# A nanobody meets phosphoribosylglycinamide formyltransferase

Our target is phosphoribosylglycinamide formyltransferase from Campylobacterales, possibly just one domain of it: MVVKKLAVLFSGSGSNLEAILQKLHGKVFGETKIEVVLTLSNKADAGGIAKAAKFGLQSVILNHKDFASREEFDAALVREIEKSGAELTVLAGFMRILTPVFTSRVRAINLHPSLLPLFKGAHA

Our binder starts as this nanobody: QVKLEESGGGSVQTGGSLRLTCAASGRTPGILIVGWFRQAPGKEREFVSGITWEGGPLGYADSVKGRFTISRDNAKNTVDLQMNSLKPEDTAIYYCAAKVMIPDGDDDKEKDYWGQGTQVTVSS

Predicted starting complex, target first:
Amino acid sequence: MVVKKLAVLFSGSGSNLEAILQKLHGKVFGETKIEVVLTLSNKADAGGIAKAAKFGLQSVILNHKDFASREEFDAALVREIEKSGAELTVLAGFMRILTPVFTSRVRAINLHPSLLPLFKGAHA
Amino acid sequence: QVKLEESGGGSVQTGGSLRLTCAASGRTPGILIVGWFRQAPGKEREFVSGITWEGGPLGYADSVKGRFTISRDNAKNTVDLQMNSLKPEDTAIYYCAAKVMIPDGDDDKEKDYWGQGTQVTVSS
């Protein structure tokens, strides 16, 4: 049994975060257990905070506007992710351009909503 | 700013193959996903396939599964659509679209960019 620890970063309603929590958090797939160890938002009013709370996860809030630069904000992100022990970070509607301060140190993937509603002007 | 340019369209017989390429230029670090869409005369534009900028396929329309393969070359700013076993029903203008994170004041936001399209014609 191997535990894969995830961090999930979000900025808004948290629909993708909720899906991750419902479908993956605490679940076993083969010999792997998935555990979300960090939920983090750059927006204090993000709806995903309440969604994470329903699963017993108290989100960390880091407002990017409290930092003098993108690099300082990204360093704070890295610090929280490393403290959590997460091995993979999922960007689930996280609305920040990330710098090499983050991308050189954090293994991350983007999770996006359905492609069909993502492109305005394309019927889906 | 991101500019998308499609190439590789043309005419083929039923059962033939074409490879479309979407070239991204303008060097924005924020490309999140790239999708292929198509529009036949008198029909609505429809989703064909999508891929993350990291190179993970996001899905295919049911009408093209097993015949089309989307891929990204990590060494290039291109996304390819390999179209095999082409049918007259695949005749359309094929569009590349990208969802890109761009700065907007103190925040960042997603913006959609579209290519001009490339014609694919499949004869009986």

Let's look at the site. The target offers a basic patch of K43, K65, R70 and R96 beside hydrophobic I97, a strand running from A108 to L111, and a helical patch carrying L115, L116, L118 and F119. The nanobody's CDR3 covers the basic patch, CDR2 reaches the strand, and all three loops join the framework around the helical patch. Numbering runs sequentially along each chain, without an antibody scheme.

Every structure here is modelled, and every verdict on binding is a prediction from such models, with nothing measured. We compare each variant with the reference, meaning the best design so far.

## CDR3 and the helical patch

We begin with G35->N in CDR1 and D106->S in CDR3, and predicted binding is greatly reduced. In the reference, G35 grazes target F119, while D106 rests against target K65 and hydrogen-bonds through its backbone to H64 and R96. Asparagine may need room that glycine does not, but the variant cannot be placed reliably, so that remains a guess.

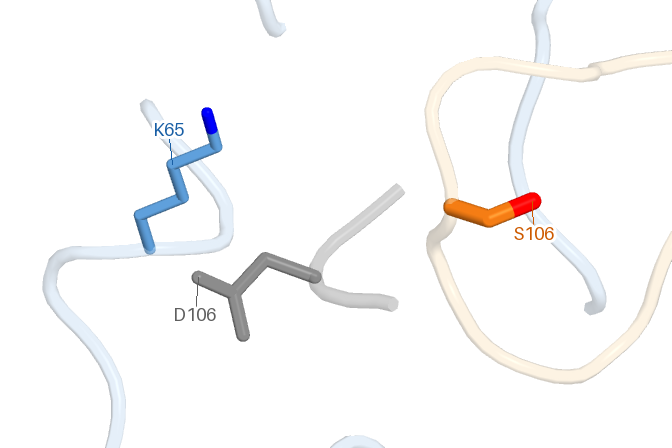
D106->S beside target K65, overlaid on the reference pose, with the old side chain gray, the new one orange and the target blue. Dashes in these pictures mark polar contacts in a single prediction; the description keeps to bonds found in a majority of the models.

With D106->L and D108->E, both in CDR3, the modelled interface deteriorates. The original D108 forms salt bridges with target R70 and R96 and hydrogen-bonds to the backbone of I97. Glutamate keeps the charge, but its extra carbon could spoil that geometry. Without a dependable structure, we cannot separate this from the leucine's effect.

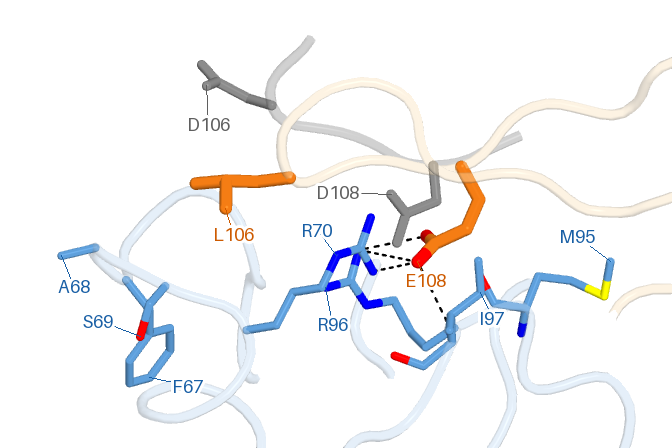
D108->E and D106->L, with target residues including R70, R96 and I97.

Staying in CDR3, P103->A with D106->E leaves predicted binding about unchanged. Proline lies against target I97, whereas alanine only brushes I97 and R70. E106 adds a salt bridge to target K65 and keeps the backbone bond to H64, though not to R96. Gains and losses may cancel, and we keep the starting design.

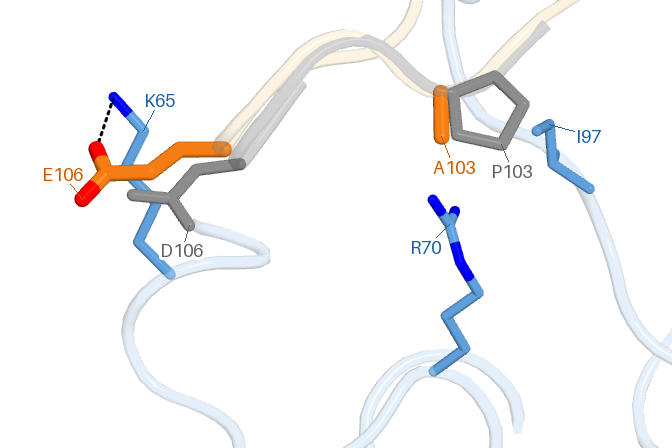
D106->E and P103->A near target K65, R70 and I97.

Next, L58->Y in CDR2 with A98->L in CDR3 comes out far behind in the prediction. Beforehand, L58 sits against target L115 and A98 just reaches F119. Both replacements are larger, so crowding is plausible, but the model gives no trustworthy arrangement to inspect.

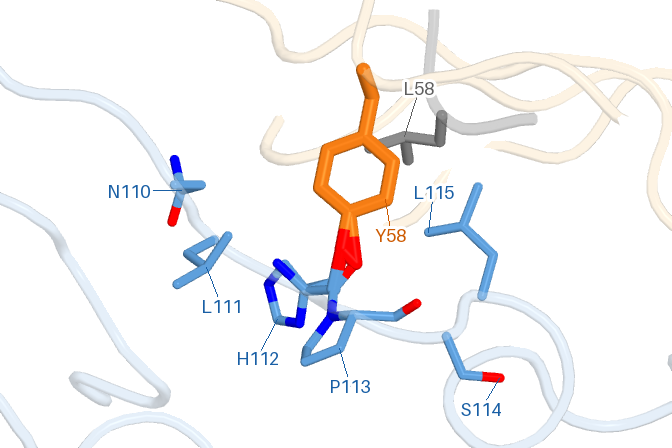
L58->Y beside the target stretch from N110 to L115.

## CDR1, CDR2 and the target strands

Now take P29->L in CDR1 and E54->F in CDR2: predicted affinity is higher. P29 has no lasting contact, but leucine reaches target I97. Binder position 54 trades a hydrogen bond to target N110 for packing against T103 and I109. Both changes plausibly bury nonpolar surface, though we cannot divide the credit. This variant becomes the reference.

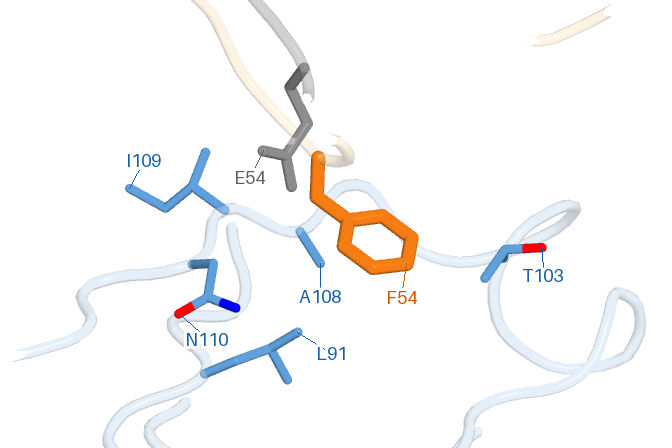
E54->F among target L91, T103, A108, I109 and N110.

At the same positions, L29->R and F54->S are predicted to weaken binding sharply. Neither new residue holds a steady contact, so their packing against target I97, T103 and I109 disappears. Arginine is probably too polar here, and serine too small. Elsewhere, binder L32 gains target H112, while binder K99 loses target F119.

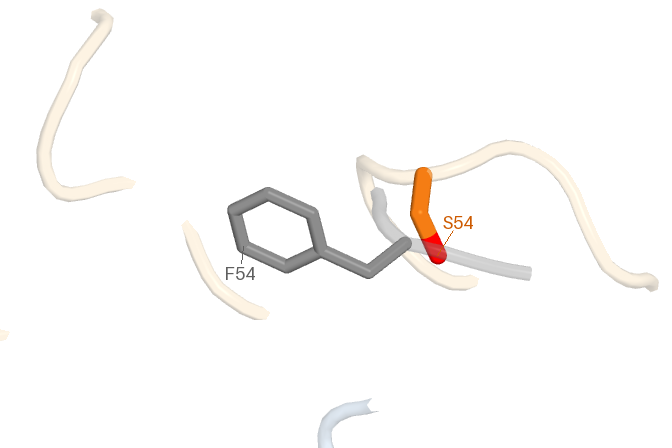
F54->S, with the old binder overlaid on the new pose and no target residue near enough to draw.

G50->E in CDR2 with D107->E in CDR3 comes out roughly level in the prediction. Where glycine has no stable partner, E50 hydrogen-bonds to target S114 and the backbone of L115. E107 keeps aspartate's links to target K43 and H64 and adds a salt bridge to K65. Binder F37 gains packing on the helical patch, but binder L58 and K99 lose theirs, perhaps offsetting the new bonds. Neither substitution is kept.

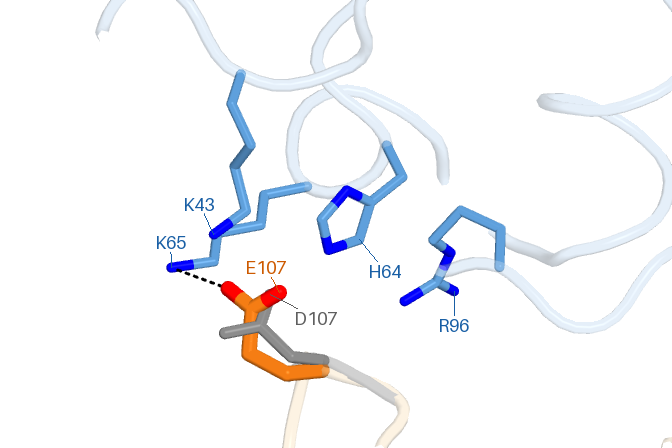
D107->E with target K43, H64, K65 and R96.

Back in CDR1, G30->K and V34->H make predicted affinity much lower. Glycine skims target I97, lysine skims L98, and position 34 has no consistent target contact either way. But notice that binder L29 loses target I97, and binder F54 loses target T103 while gaining N110. The substitutions may act indirectly, by shifting the loops.

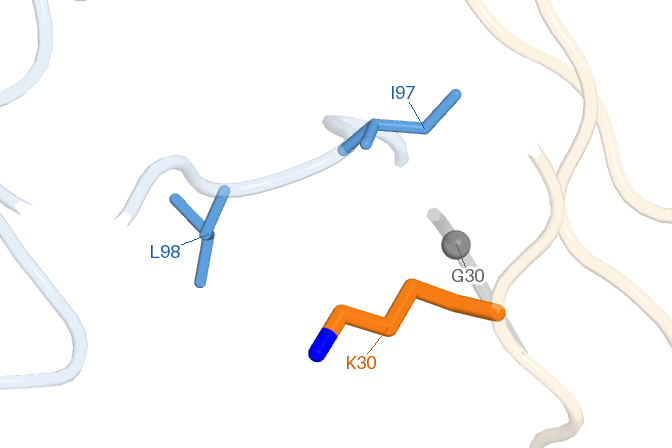
G30->K near target I97 and L98.

## CDR3 and its neighbours, from I97 to F119

When we combine L29->D in CDR1 with K99->F in CDR3, the modelled interface deteriorates badly. In the reference, L29 covers target I97 and K99 leans on target F119. A carboxylate seems a poor partner for isoleucine, and a rigid ring may not fit where flexible lysine does, but the variant's placement is too uncertain to tell.

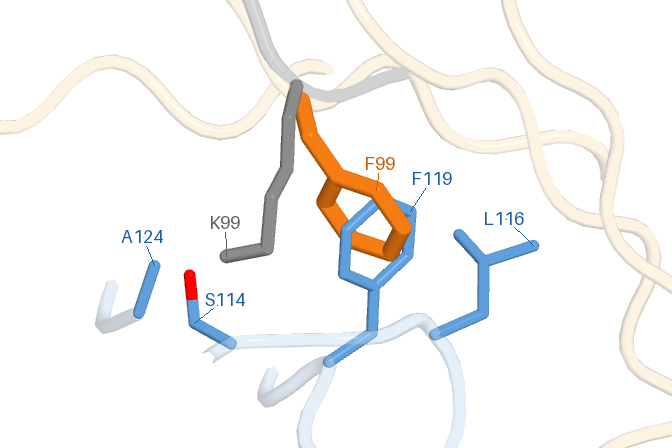
K99->F overlaid on the reference pose, with target S114, L116, F119 and A124.

Predicted binding is reduced by A97->F and D106->Y, both in CDR3. Tyrosine preserves aspartate's backbone bonds to target H64 and R96 and its packing on K65. F97, however, loses alanine's contact with target F119. Binder K99 and D112 also let go of F119, and binder L58 leaves target L115. This suggests that bulk at 97 disturbs the fit around the helical patch.

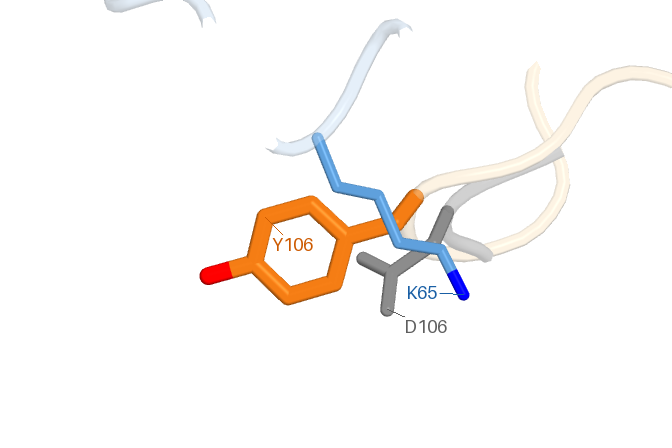
D106->Y beside target K65.

The pair T52->V in CDR2 and D106->M in CDR3 falls far behind in the prediction. Valine removes a hydroxyl from a residue lightly touching target N110, and methionine removes a negative charge beside target K65. Either could matter; no reliable complex emerges to show which.

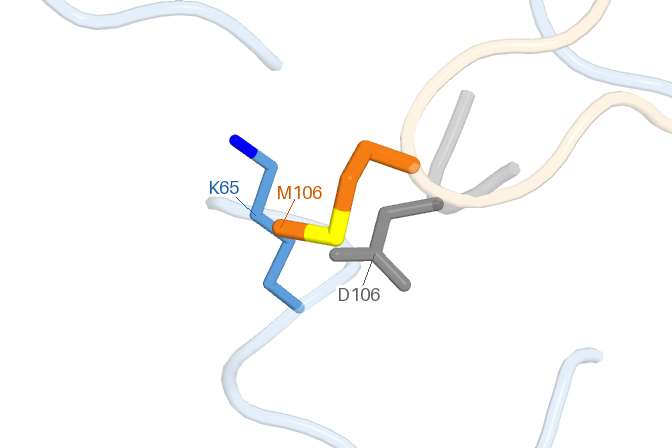
D106->M next to target K65.

For G50->N in CDR2 with P103->W in CDR3, predicted affinity is far lower. G50 has no regular target partner, while P103 nestles against target I97. Glycine and proline both influence backbone shape, and tryptophan adds considerable bulk, so the loops may be distorted. The new contacts remain unresolved.

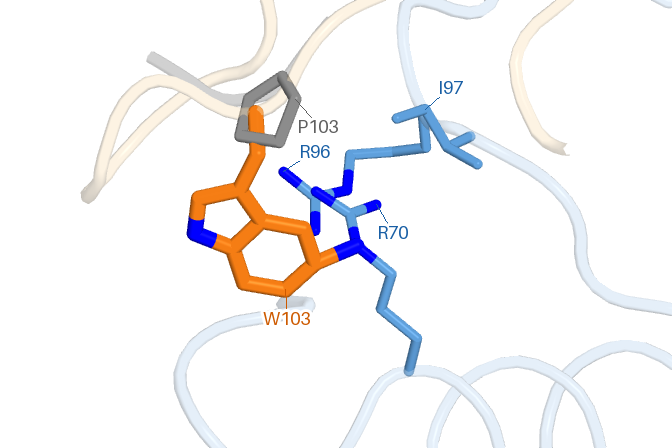
P103->W with target R70, R96 and I97.

D107->R and E110->Y, both in CDR3, are predicted to weaken binding greatly. The original D107 pairs with target K43 and hydrogen-bonds to H64, and binder E110 lies against target M95. Arginine would bring positive charge to a basic patch, suggesting repulsion, but the model settles on no clear arrangement and the tyrosine may contribute too.

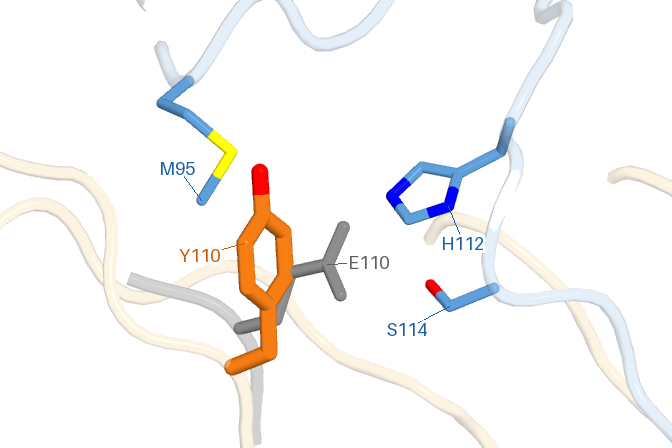
E110->Y overlaid on the reference pose, with target M95, H112 and S114.

## CDR2 and CDR3 across the site

With P57->I and L58->E in CDR2, the modelled interface improves. Isoleucine packs against target I109, where proline has no persistent contact, while E58 gives up leucine's contact with target L115. Binder F54 now also lies against target N110, and binder G55 forms a backbone-to-backbone hydrogen bond with target A108. Removing proline may let the loop settle along the strand, though neither substitution is tested alone. We carry both into the new reference.

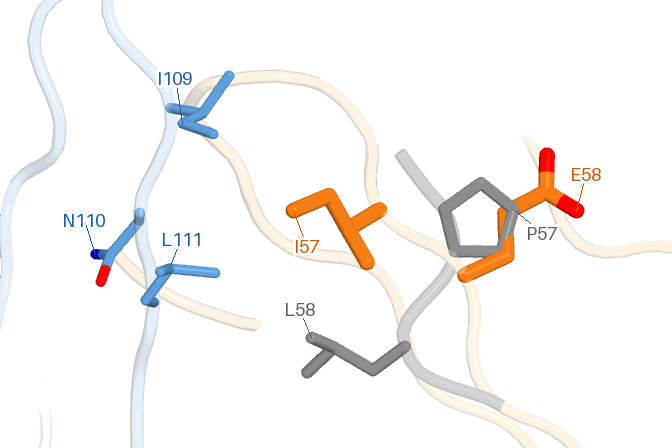
P57->I and L58->E near target I109, N110 and L111, with the old binder overlaid on the new pose.

In CDR3, I102->K with D112->M leaves predicted binding much reduced. The original residues make only glancing contacts, I102 with target I97 and D112 with target L118, F119 and K120. The variant has no dependable placement, and such light contacts do not explain so large a loss.

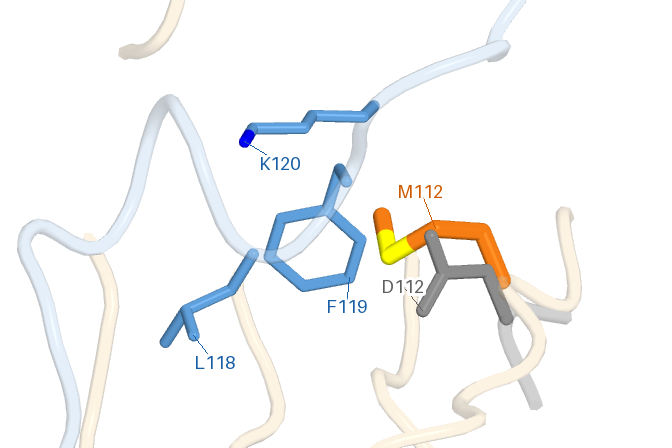
D112->M overlaid on the reference pose, with target L118, F119 and K120.

Returning to CDR2, F54->N with E58->L comes out far behind in the prediction. F54 touches target L91, T103, I109 and N110 and bonds backbone to backbone with N110; asparagine offers only a hydrogen bond to the backbone of A108. Binder G55 and I57 lose their hold on the strand too. Binder I33 gains target P113, which the restored L58 merely grazes. The ring may well help seat the whole loop.

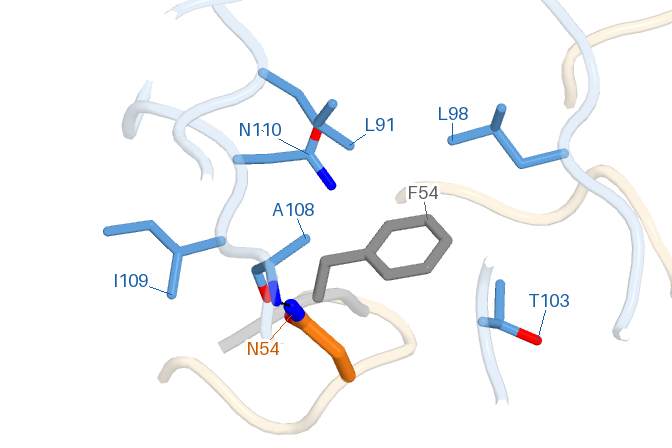
F54->N among target residues including L91, T103, A108 and I109.

With A97->V and D107->Y in CDR3, predicted affinity is lower. Valine loses alanine's packing against target F119 and only brushes L115. Tyrosine rests on target K43 and H64, but without aspartate's salt bridge and hydrogen bond. Binder E110 gains contact with target H112, apparently too little to compensate.

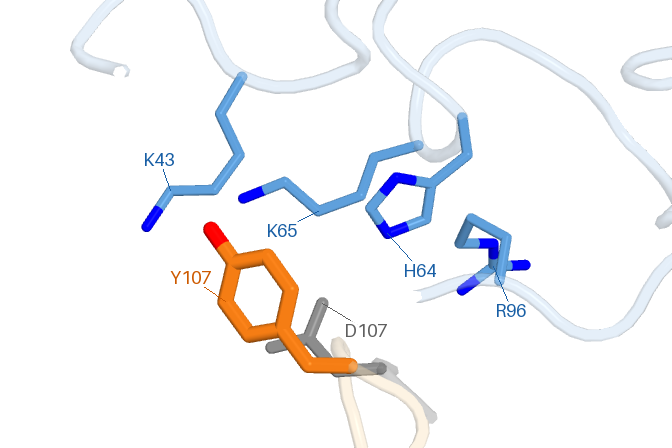
D107->Y with target K43, H64, K65 and R96.

## The whole interface

The best design carries P29->L, E54->F, P57->I and L58->E. Its predicted binding is greatly improved over the start, with moderate confidence in the modelled interface.

Here is its sequence: QVKLEESGGGSVQTGGSLRLTCAASGRTLGILIVGWFRQAPGKEREFVSGITWFGGIEGYADSVKGRFTISRDNAKNTVDLQMNSLKPEDTAIYYCAAKVMIPDGDDDKEKDYWGQGTQVTVSS

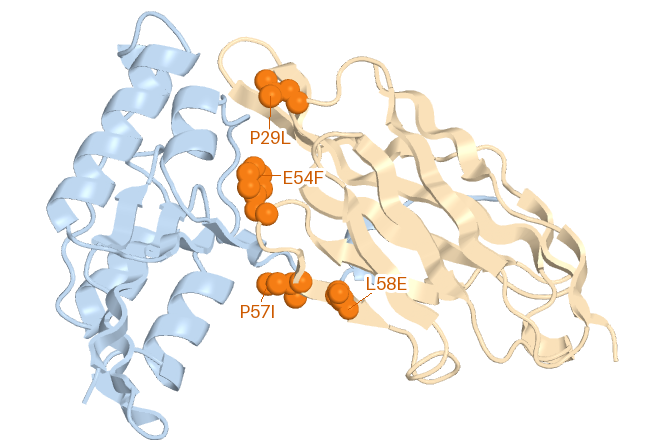
The whole final complex, with the target pale blue, the binder pale orange and side chains that differ from the start as orange spheres.

So what does this target want? The predictions favor hydrophobic side chains facing its strands: binder L29 against target I97, and binder F54 and I57 around target I109, with CDR2 close enough to pair backbones. At the basic patch, they favor acidic binder residues, aspartate or glutamate at 107 and aspartate at 108. Binder position 106 hydrogen-bonds through its backbone, though no variant lacking its negative charge keeps pace. At the helical patch, they favor a small alanine at binder 97, alongside the packing from binder I33, F37 and F47, which we never vary.

The predictions argue against charge at binder 29, small polar residues at 54, positive charge at 107, and added bulk near target F119. Because the substitutions all come in pairs, each of these preferences is an inference. Taken together, they favor extending nonpolar contact along the strands while preserving the acidic partners of the basic patch.